Mutating a minibinder against ribosomal protein bL21

The target is large ribosomal subunit protein bL21 from the Microgenomates group.

Target sequence: MKYAVMAISGSQYLVEESKQYTVDRLKAKEGDKLNSNQVLLIVDDKSVKIGQPLVKDAKIEYKVIKHYKGKKLRVFTYKAKSRYRRRIGFRPYLTDIQILKISTATKAKK

Starting binder sequence: EDELLRQIRNLIRILRIVSRYARDPRAKEVIELLKEEIRETIKKYAAKYGKDAAKRLERMFEEVLAAIQ

This is the structural model for those sequences.
Amino acid sequence: MKYAVMAISGSQYLVEESKQYTVDRLKAKEGDKLNSNQVLLIVDDKSVKIGQPLVKDAKIEYKVIKHYKGKKLRVFTYKAKSRYRRRIGFRPYLTDIQILKISTATKAKK
Amino acid sequence: EDELLRQIRNLIRILRIVSRYARDPRAKEVIELLKEEIRETIKKYAAKYGKDAAKRLERMFEEVLAAIQ
């Protein structure tokens, strides 16, 4: 079984091949296939490659599925006089991606 | 900065990230591998720089483990 930790859109995600994940909005177009070298960890059944800080010559191929606005996030406030603070409830911009392939240094020379 | 110390800090950073997924059985396996690698690297640091430096790193590691529980 193969997993990776990747950095994308300012966060880190534990991902595996063929699965979908929701991340903060990406600039790429829906349907685009992209590669990322922001790989912090790769685990294959027989090996673990730990990044220092990134795993050398590693890549993750992924496809952009869709962009959308998420549901409104609630921000707790009971003081009405901080009105712009009350207005920081907003809908995040999100992107769904599908992980296509996780490659290691022995298979993904750069 | 020292190569072993940089490696220890890097491993701890990755451990903190993976620990956010501790309910996933796949992540539990990785967490244990990361813990063992950190212990081994601290052991190498002790061999190179002495037991006092390693004790400080061991205590820091214990604090990290408590924080991610």
């Amino acid at each position: 079984m193969k997993y990776a930790v990747m950095a994308i859109s300012g966060s880190q995600y534990l991902v595996e091949e063929s699965k979908q994940y929701t991340v903060d909005r990406l600039k790429a177009k829906e349907g685009d296939k992209l590669n990322s070298n922001q790989v912090l960890l790769i685990v294959d059944d027989k090996s673990v490659k730990i990044g220092q800080p990134l795993v050398k010559d590693a890549k993750i191929e992924y496809k952009v599925i869709k962009h959308y606005k998420g549901k409104k996030l609630r921000v707790f406030t009971y003081k009405a006089k901080s009105r712009y603070r009350r207005r920081i409830g907003f809908r995040p911009y999100l992107t769904d991606i599908q992980i296509l392939k996780i490659s290691t240094a022995t298979k993904a020379k750069k | 900065e020292d190569e072993l110390l940089r490696q220890i800090r890097n491993l701890i950073r990755i451990l903190r990230i993976v620990s956010r997924y501790a309910r996933d059985p796949r992540a539990k396996e990785v967490i244990e591998l990361l813990k063992e690698e950190i212990r081994e690297t601290i052991k190498k640091y002790a061999a190179k720089y002495g037991k006092d430096a390693a004790k400080r790193l061991e205590r820091m590691f214990e604090e990290v483990l408590a924080a991610i529980q």

All structures and outcomes here are computed, so statements about binding describe how good a predicted interface looks and rest on no experiment.

Trial 1 changes binder arginine 6 to alanine, tyrosine 21 to alanine and arginine 26 to leucine. The starting design has no reliable placement on the target, so their original contacts are unknown. Predicted affinity is about the same, and the start remains the working design. Leu26 rests on target Val43 and Ala21 grazes target Leu14, with no net benefit.

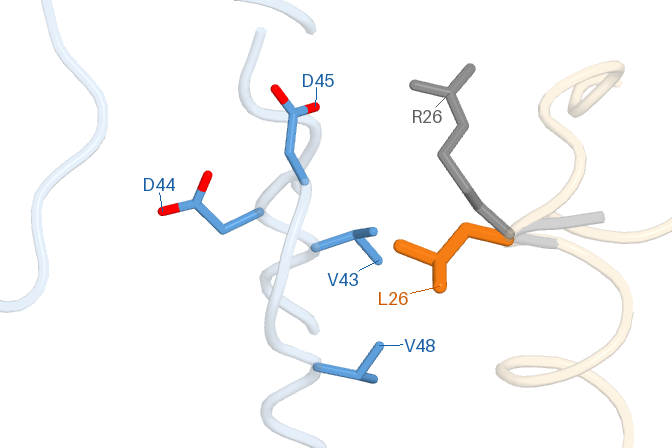
Arginine 26 to leucine, with the old binder overlaid on the new pose, shows the old side chain in gray, the new in orange, and target Val43, Asp44, Asp45 and Val48 in blue. These views use one predicted model apiece and draw its polar contacts as dashes; the text follows the consensus of the predictions, so the two can differ.

Trial 2 changes loop alanine 22 to methionine, again with no known starting contacts. Predicted affinity rises, and this becomes the working design. Met22 makes no lasting contact with the target, so its contacts do not explain the gain.

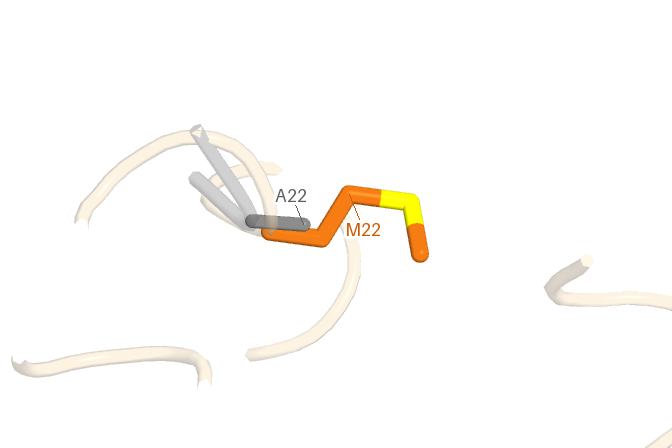
Alanine 22 to methionine, with no target residue near enough to draw.

Trial 3 changes loop arginine 26 to glutamate. The arginine lies against target Met1, Tyr3 and Glu16, with a backbone hydrogen bond to Tyr3 and a salt bridge to Glu16. Predicted affinity falls sharply, and the mutation is dropped. The binder loses its defined placement, plausibly because in this pose the charge reversal turns attraction to Glu16 into repulsion.

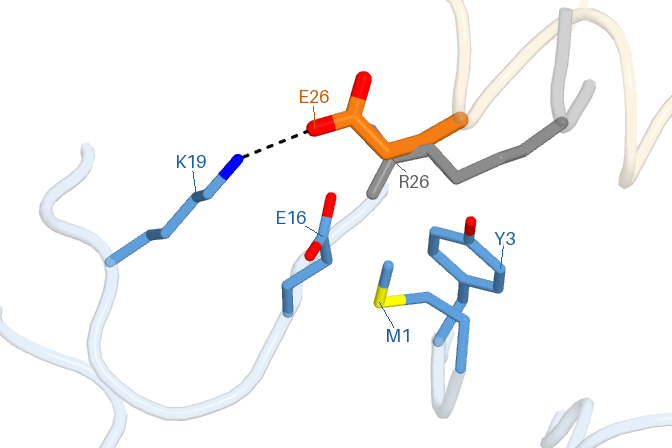
Arginine 26 to glutamate, beside target Met1, Tyr3, Glu16 and Lys19.

Trial 4 changes glutamine 7 to tyrosine in the first helix, where the glutamine just brushes target Gln52. Predicted affinity holds level, so glutamine stays. The ring sits more fully against Gln52, but this apparently adds little.

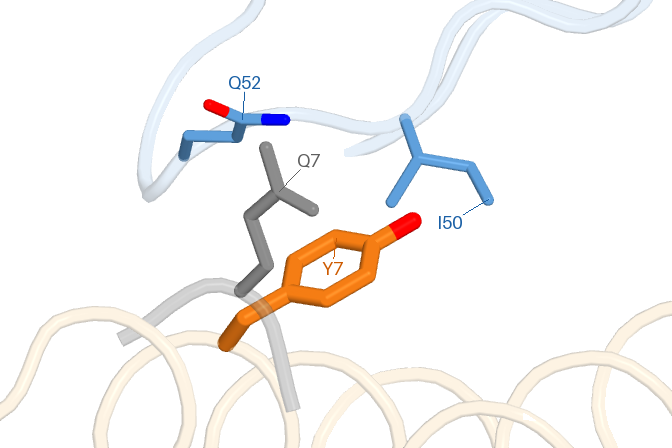
Glutamine 7 to tyrosine, near target Ile50 and Gln52.

Trial 5 changes arginine 6 to threonine, at a first-helix position with no persistent target partner. The mutation is expected to make little difference and is not kept. Threonine finds no partner either, suggesting a position outside the interface.

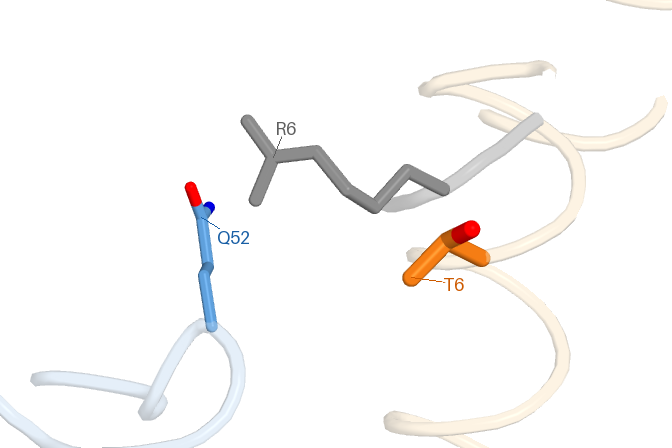
Arginine 6 to threonine, with target Gln52.

Trial 6 changes asparagine 10 to arginine in the first helix. The asparagine hydrogen bonds to the backbone of target Gly51 and leans on target Pro53. The mutation is expected to hurt and is discarded. No dependable pose remains, perhaps because the long, charged side chain fits poorly so near the target backbone.

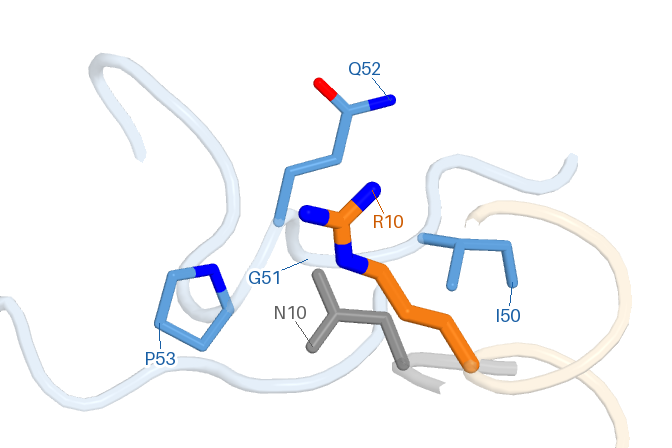
Asparagine 10 to arginine, alongside target Ile50, Gly51, Gln52 and Pro53.

Trial 7 changes leucine 34 to methionine in the second helix, where the leucine nestles against target Ile50. Predicted affinity is lower, and leucine stays. The binder's placement becomes uncertain. Both residues are hydrophobic, so leucine's branched, less flexible shape may be what matters.

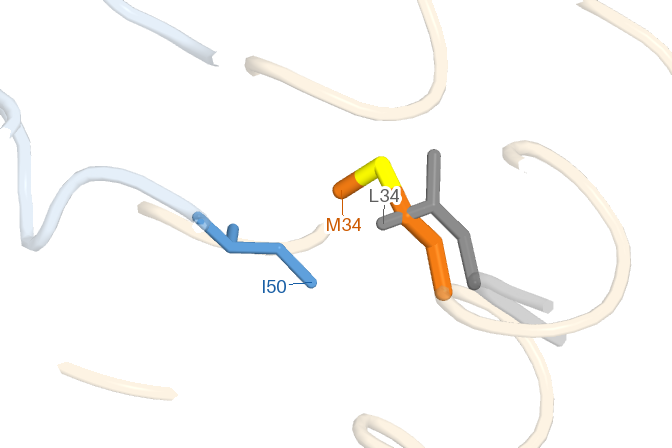
Leucine 34 to methionine, next to target Ile50.

Trial 8 changes the neighboring leucine 33 to asparagine. The leucine only skims target Val48. The mutation is expected to reduce affinity and is set aside. The binder no longer docks convincingly. Asparagine is polar and a poor helix former, so it may unsettle the helix as well as this small contact.

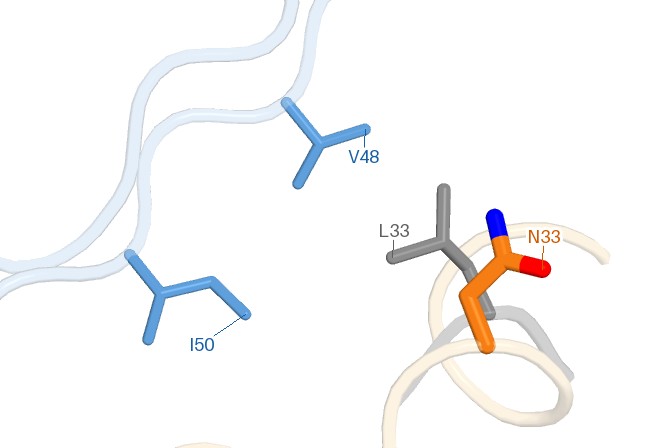
Leucine 33 to asparagine, near target Val48 and Ile50.

Trial 9 changes isoleucine 14 to serine in the first helix, where the isoleucine presses on target Leu41. Predicted affinity falls, and the working design stands. No clear pose emerges, and serine is probably too small to cover Leu41.

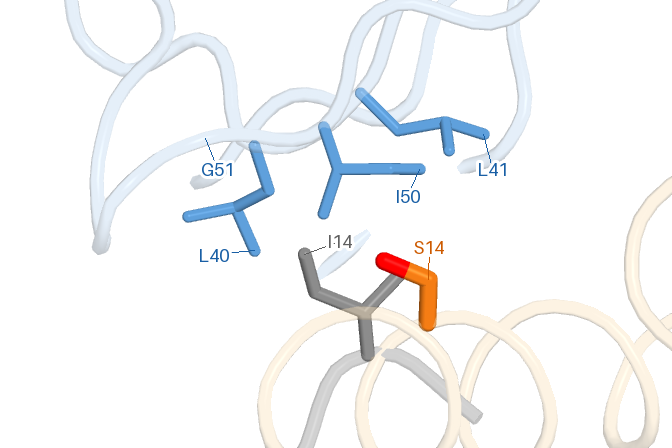
Isoleucine 14 to serine, among target Leu40, Leu41, Ile50 and Gly51.

Trial 10 changes asparagine 10 to serine, arginine 13 to aspartate and isoleucine 17 to leucine, all in the first helix. On the target, Asn10 engages Gly51 and Pro53, Arg13 grazes Leu40 and Pro53, and Ile17 rests on Gln12. Predicted affinity is much higher, and all three enter the working design.

The pose shifts. Leu17 lies against target Val5 and Gln12, while Ser10 brushes target Leu40 and Asp13 brushes Gln12. Binder Gln7 gains a hydrogen bond to target Gln52, and binder Ile14 and Tyr21 reach target Val5 and Tyr3, respectively. Binder Leu11 leaves target Ile50, and binder Arg26 leaves Tyr3. Better coverage of hydrophobic Val5 may contribute, but no single mutation can be credited.

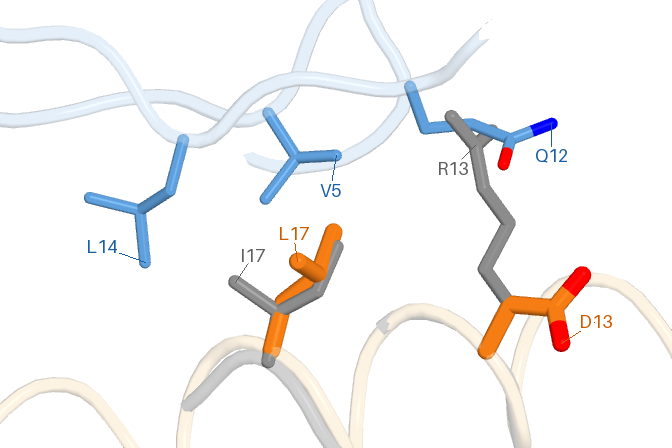
Isoleucine 17 to leucine and arginine 13 to aspartate, with the old binder overlaid on the new pose, near target Val5, Gln12 and Leu14.

Trial 11 changes aspartate 24 to glutamate, arginine 26 to glutamate and aspartate 52 to glycine. In the binder loop, Asp24 touches and hydrogen bonds to target Tyr3, and Arg26 bonds to the backbone of target Asp44 and Asp45. Asp52, in the third helix, has no stable target contact. Predicted affinity is essentially unchanged, and none is kept.

Glu24 lets go of the target and Gly52 stays uninvolved, but Glu26 settles on target Met1 and Tyr3. Binder Met22 and Arg23 also pick up Tyr3, while binder Leu17 and Tyr21 lose contacts. The rearranged loop seems to offset the losses.

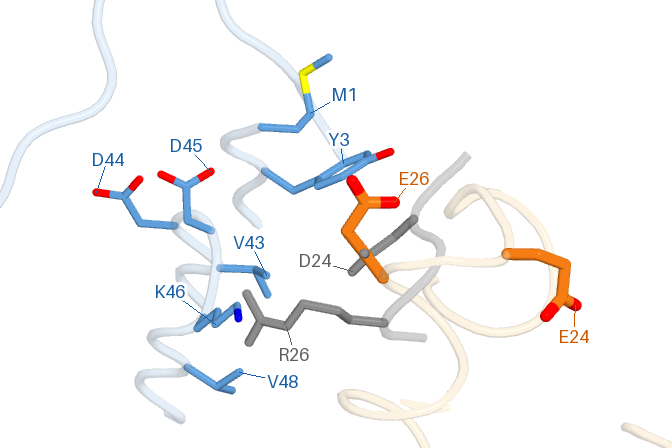
Arginine 26 to glutamate and aspartate 24 to glutamate, near target Met1, Tyr3, Asp44 and Asp45.

Trial 12 changes glutamate 37 to glutamine in the second helix. The glutamate lies on target Ile50 and hydrogen bonds to target Gln52. Predicted affinity hardly moves, so glutamate remains. Gln37 only grazes Gln52, and binder Gln7 loses its bond there too, suggesting that these hydrogen bonds count for little.

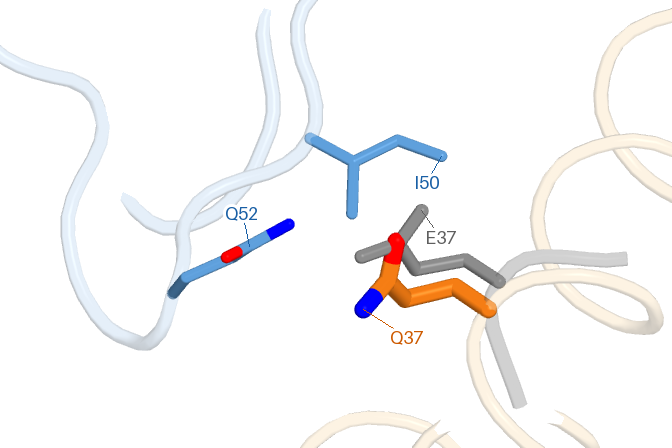
Glutamate 37 to glutamine, beside target Ile50 and Gln52.

Trial 13 changes loop tyrosine 21 to glycine. The tyrosine spans target Tyr3, Leu14 and Glu16 and hydrogen bonds to Glu16. This is expected to reduce affinity, and tyrosine stays. Gly21 scarcely reaches Leu14. Binder Arg23 loses its salt bridge to Glu16 and binder Asp24 its bond to Tyr3, although binder Met22 moves onto Tyr3. The ring likely both covers this patch and holds the loop in place.

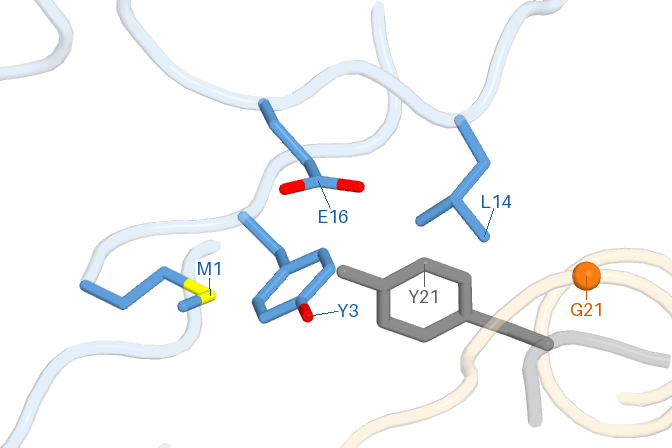
Tyrosine 21 to glycine, with target Met1, Tyr3, Leu14 and Glu16.

Trial 14 changes leucine 17 to histidine, tyrosine 21 to arginine and arginine 23 to leucine. Leu17 sits on target Val5 and Gln12, and Tyr21 covers target Tyr3, Leu14 and Glu16. Arg23 pairs with Glu16 but lies near the like-charged target Lys19. Predicted affinity is far lower, and the set is dropped. The binder has no trustworthy pose. More polar residues at 17 and 21 may suit the hydrophobic surface poorly, though this cannot be separated from losing the salt bridge.

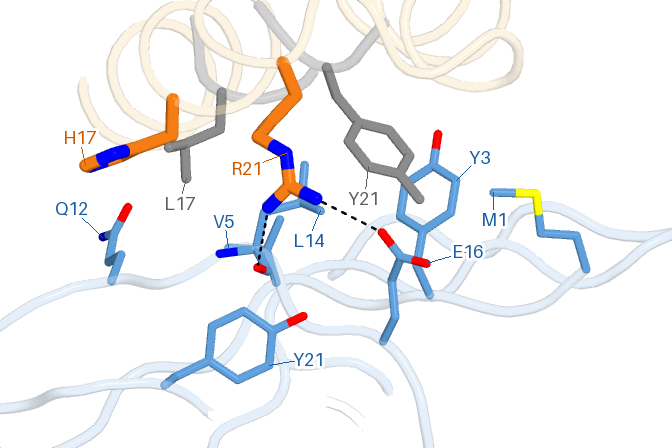
Tyrosine 21 to arginine and leucine 17 to histidine, near target Tyr3, Val5, Gln12, Leu14 and Glu16.

Trial 15 changes isoleucine 14 to threonine. The isoleucine now contacts target Val5, Leu40 and Leu41. The mutation is expected to enhance affinity and joins the working design. Thr14 keeps Val5 and Leu41 and hydrogen bonds to target Gln12 through both backbone and side chain. Binder Ser10 also bonds to Gln12 and binder Leu17 reaches target Tyr13, while binder Gln7 loses its bond to target Gln52. Threonine probably suits the site because its methyl group preserves packing that serine cannot, while its hydroxyl serves Gln12.

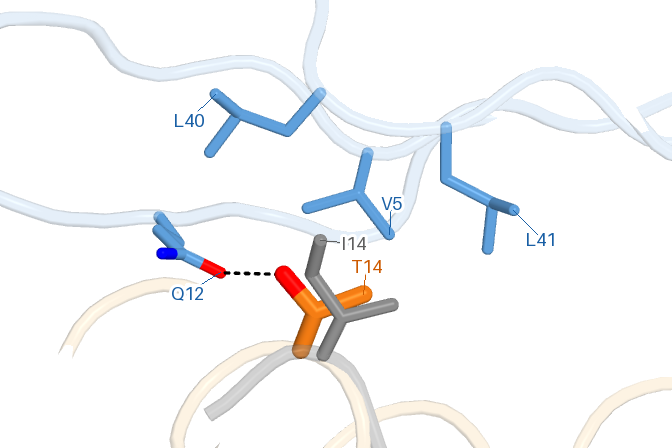
Isoleucine 14 to threonine, among target Val5, Gln12, Leu40 and Leu41.

Trial 16 changes arginine 26 to glutamate in this new background, where the arginine hydrogen bonds to the backbone of target Asp44. Predicted affinity falls steeply, and arginine is retained. Glu26 only brushes target Met1, and binder Ser10 and Thr14 lose hydrogen bonds to target Gln12, despite some new packing elsewhere. Glutamate cannot donate arginine's hydrogen bond and may be repelled by nearby acidic residues. The accompanying mutations or different background of trial 11 may have allowed compensation that is missing here.

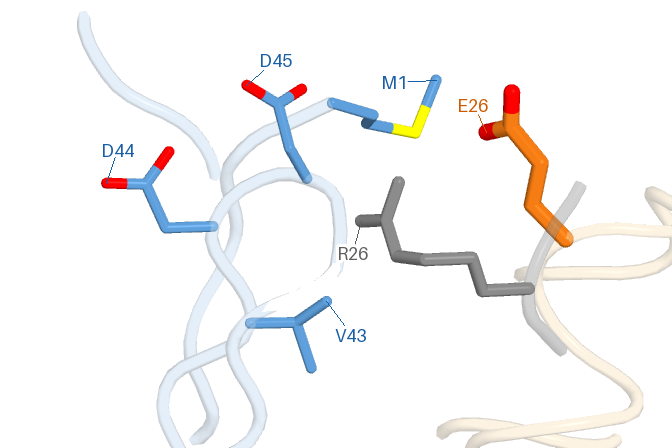
Arginine 26 to glutamate, beside target Met1, Val43, Asp44 and Asp45.

Trial 17 changes aspartate 2 to serine, glutamine 7 to tyrosine and leucine 33 to glutamate. Asp2, near the binder's amino terminus, has no regular target partner, Gln7 rests on target Pro53, and Leu33 on target Val48. Together they are expected to hurt considerably and are not kept. Ser2 stays free, Tyr7 lies along target Gly51, Gln52 and Pro53 and bonds to the Gly51 backbone, and Glu33 still meets Val48. However, binder Ser10 and Thr14 lose bonds to target Gln12. A charge against Val48 or a helix nudged by the tyrosine could be responsible, but neither is isolated here.

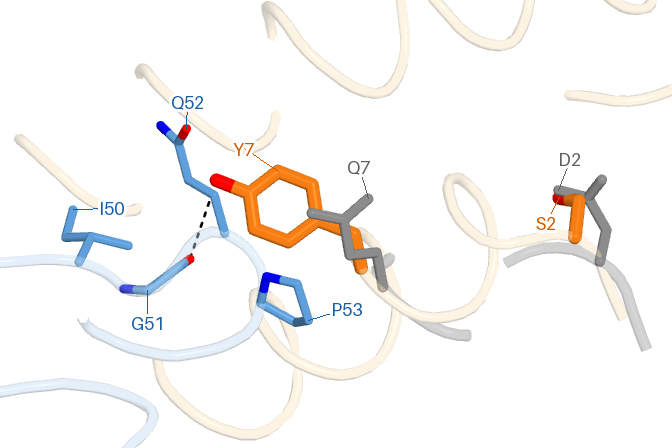
Glutamine 7 to tyrosine and aspartate 2 to serine, with target Ile50, Gly51, Gln52 and Pro53.

The best design overall comes from trial 15, with predicted affinity far higher than at the start and a confidently modelled interface. It carries Ser10, Asp13, Thr14, Leu17 and Met22.

Final binder sequence: EDELLRQIRSLIDTLRLVSRYMRDPRAKEVIELLKEEIRETIKKYAAKYGKDAAKRLERMFEEVLAAIQ

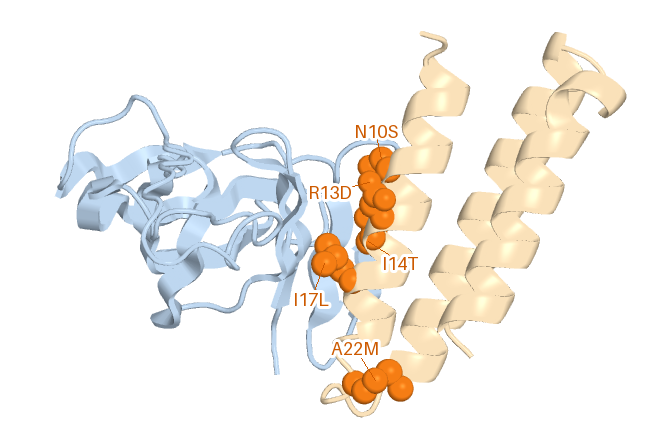
The whole final complex, with the target in pale blue, the binder in pale orange and the side chains that differ from the start as orange spheres.

The predictions favor a first helix that combines packing with hydrogen bonds: a small polar serine at 10 and a threonine at 14 bonding to target Gln12, with Thr14 and Leu17 together covering target Val5, Leu14 and Leu41. In the binder loop, they favor tyrosine at 21 across target Tyr3, Leu14 and Glu16, and arginine at 26 reaching the backbone of target Asp44. On the second helix, hydrophobic Val30 (never varied), Leu33 and Leu34 cover target Leu41, Val43, Val48 and Ile50. Contacts with target Gln52 appear to matter little. The predictions argue against arginine at 10, serine at 14, glycine at 21, glutamate alone at 26, a polar residue at 33 and methionine at 34, and against gaining peripheral contacts at the cost of the bonds to target Gln12.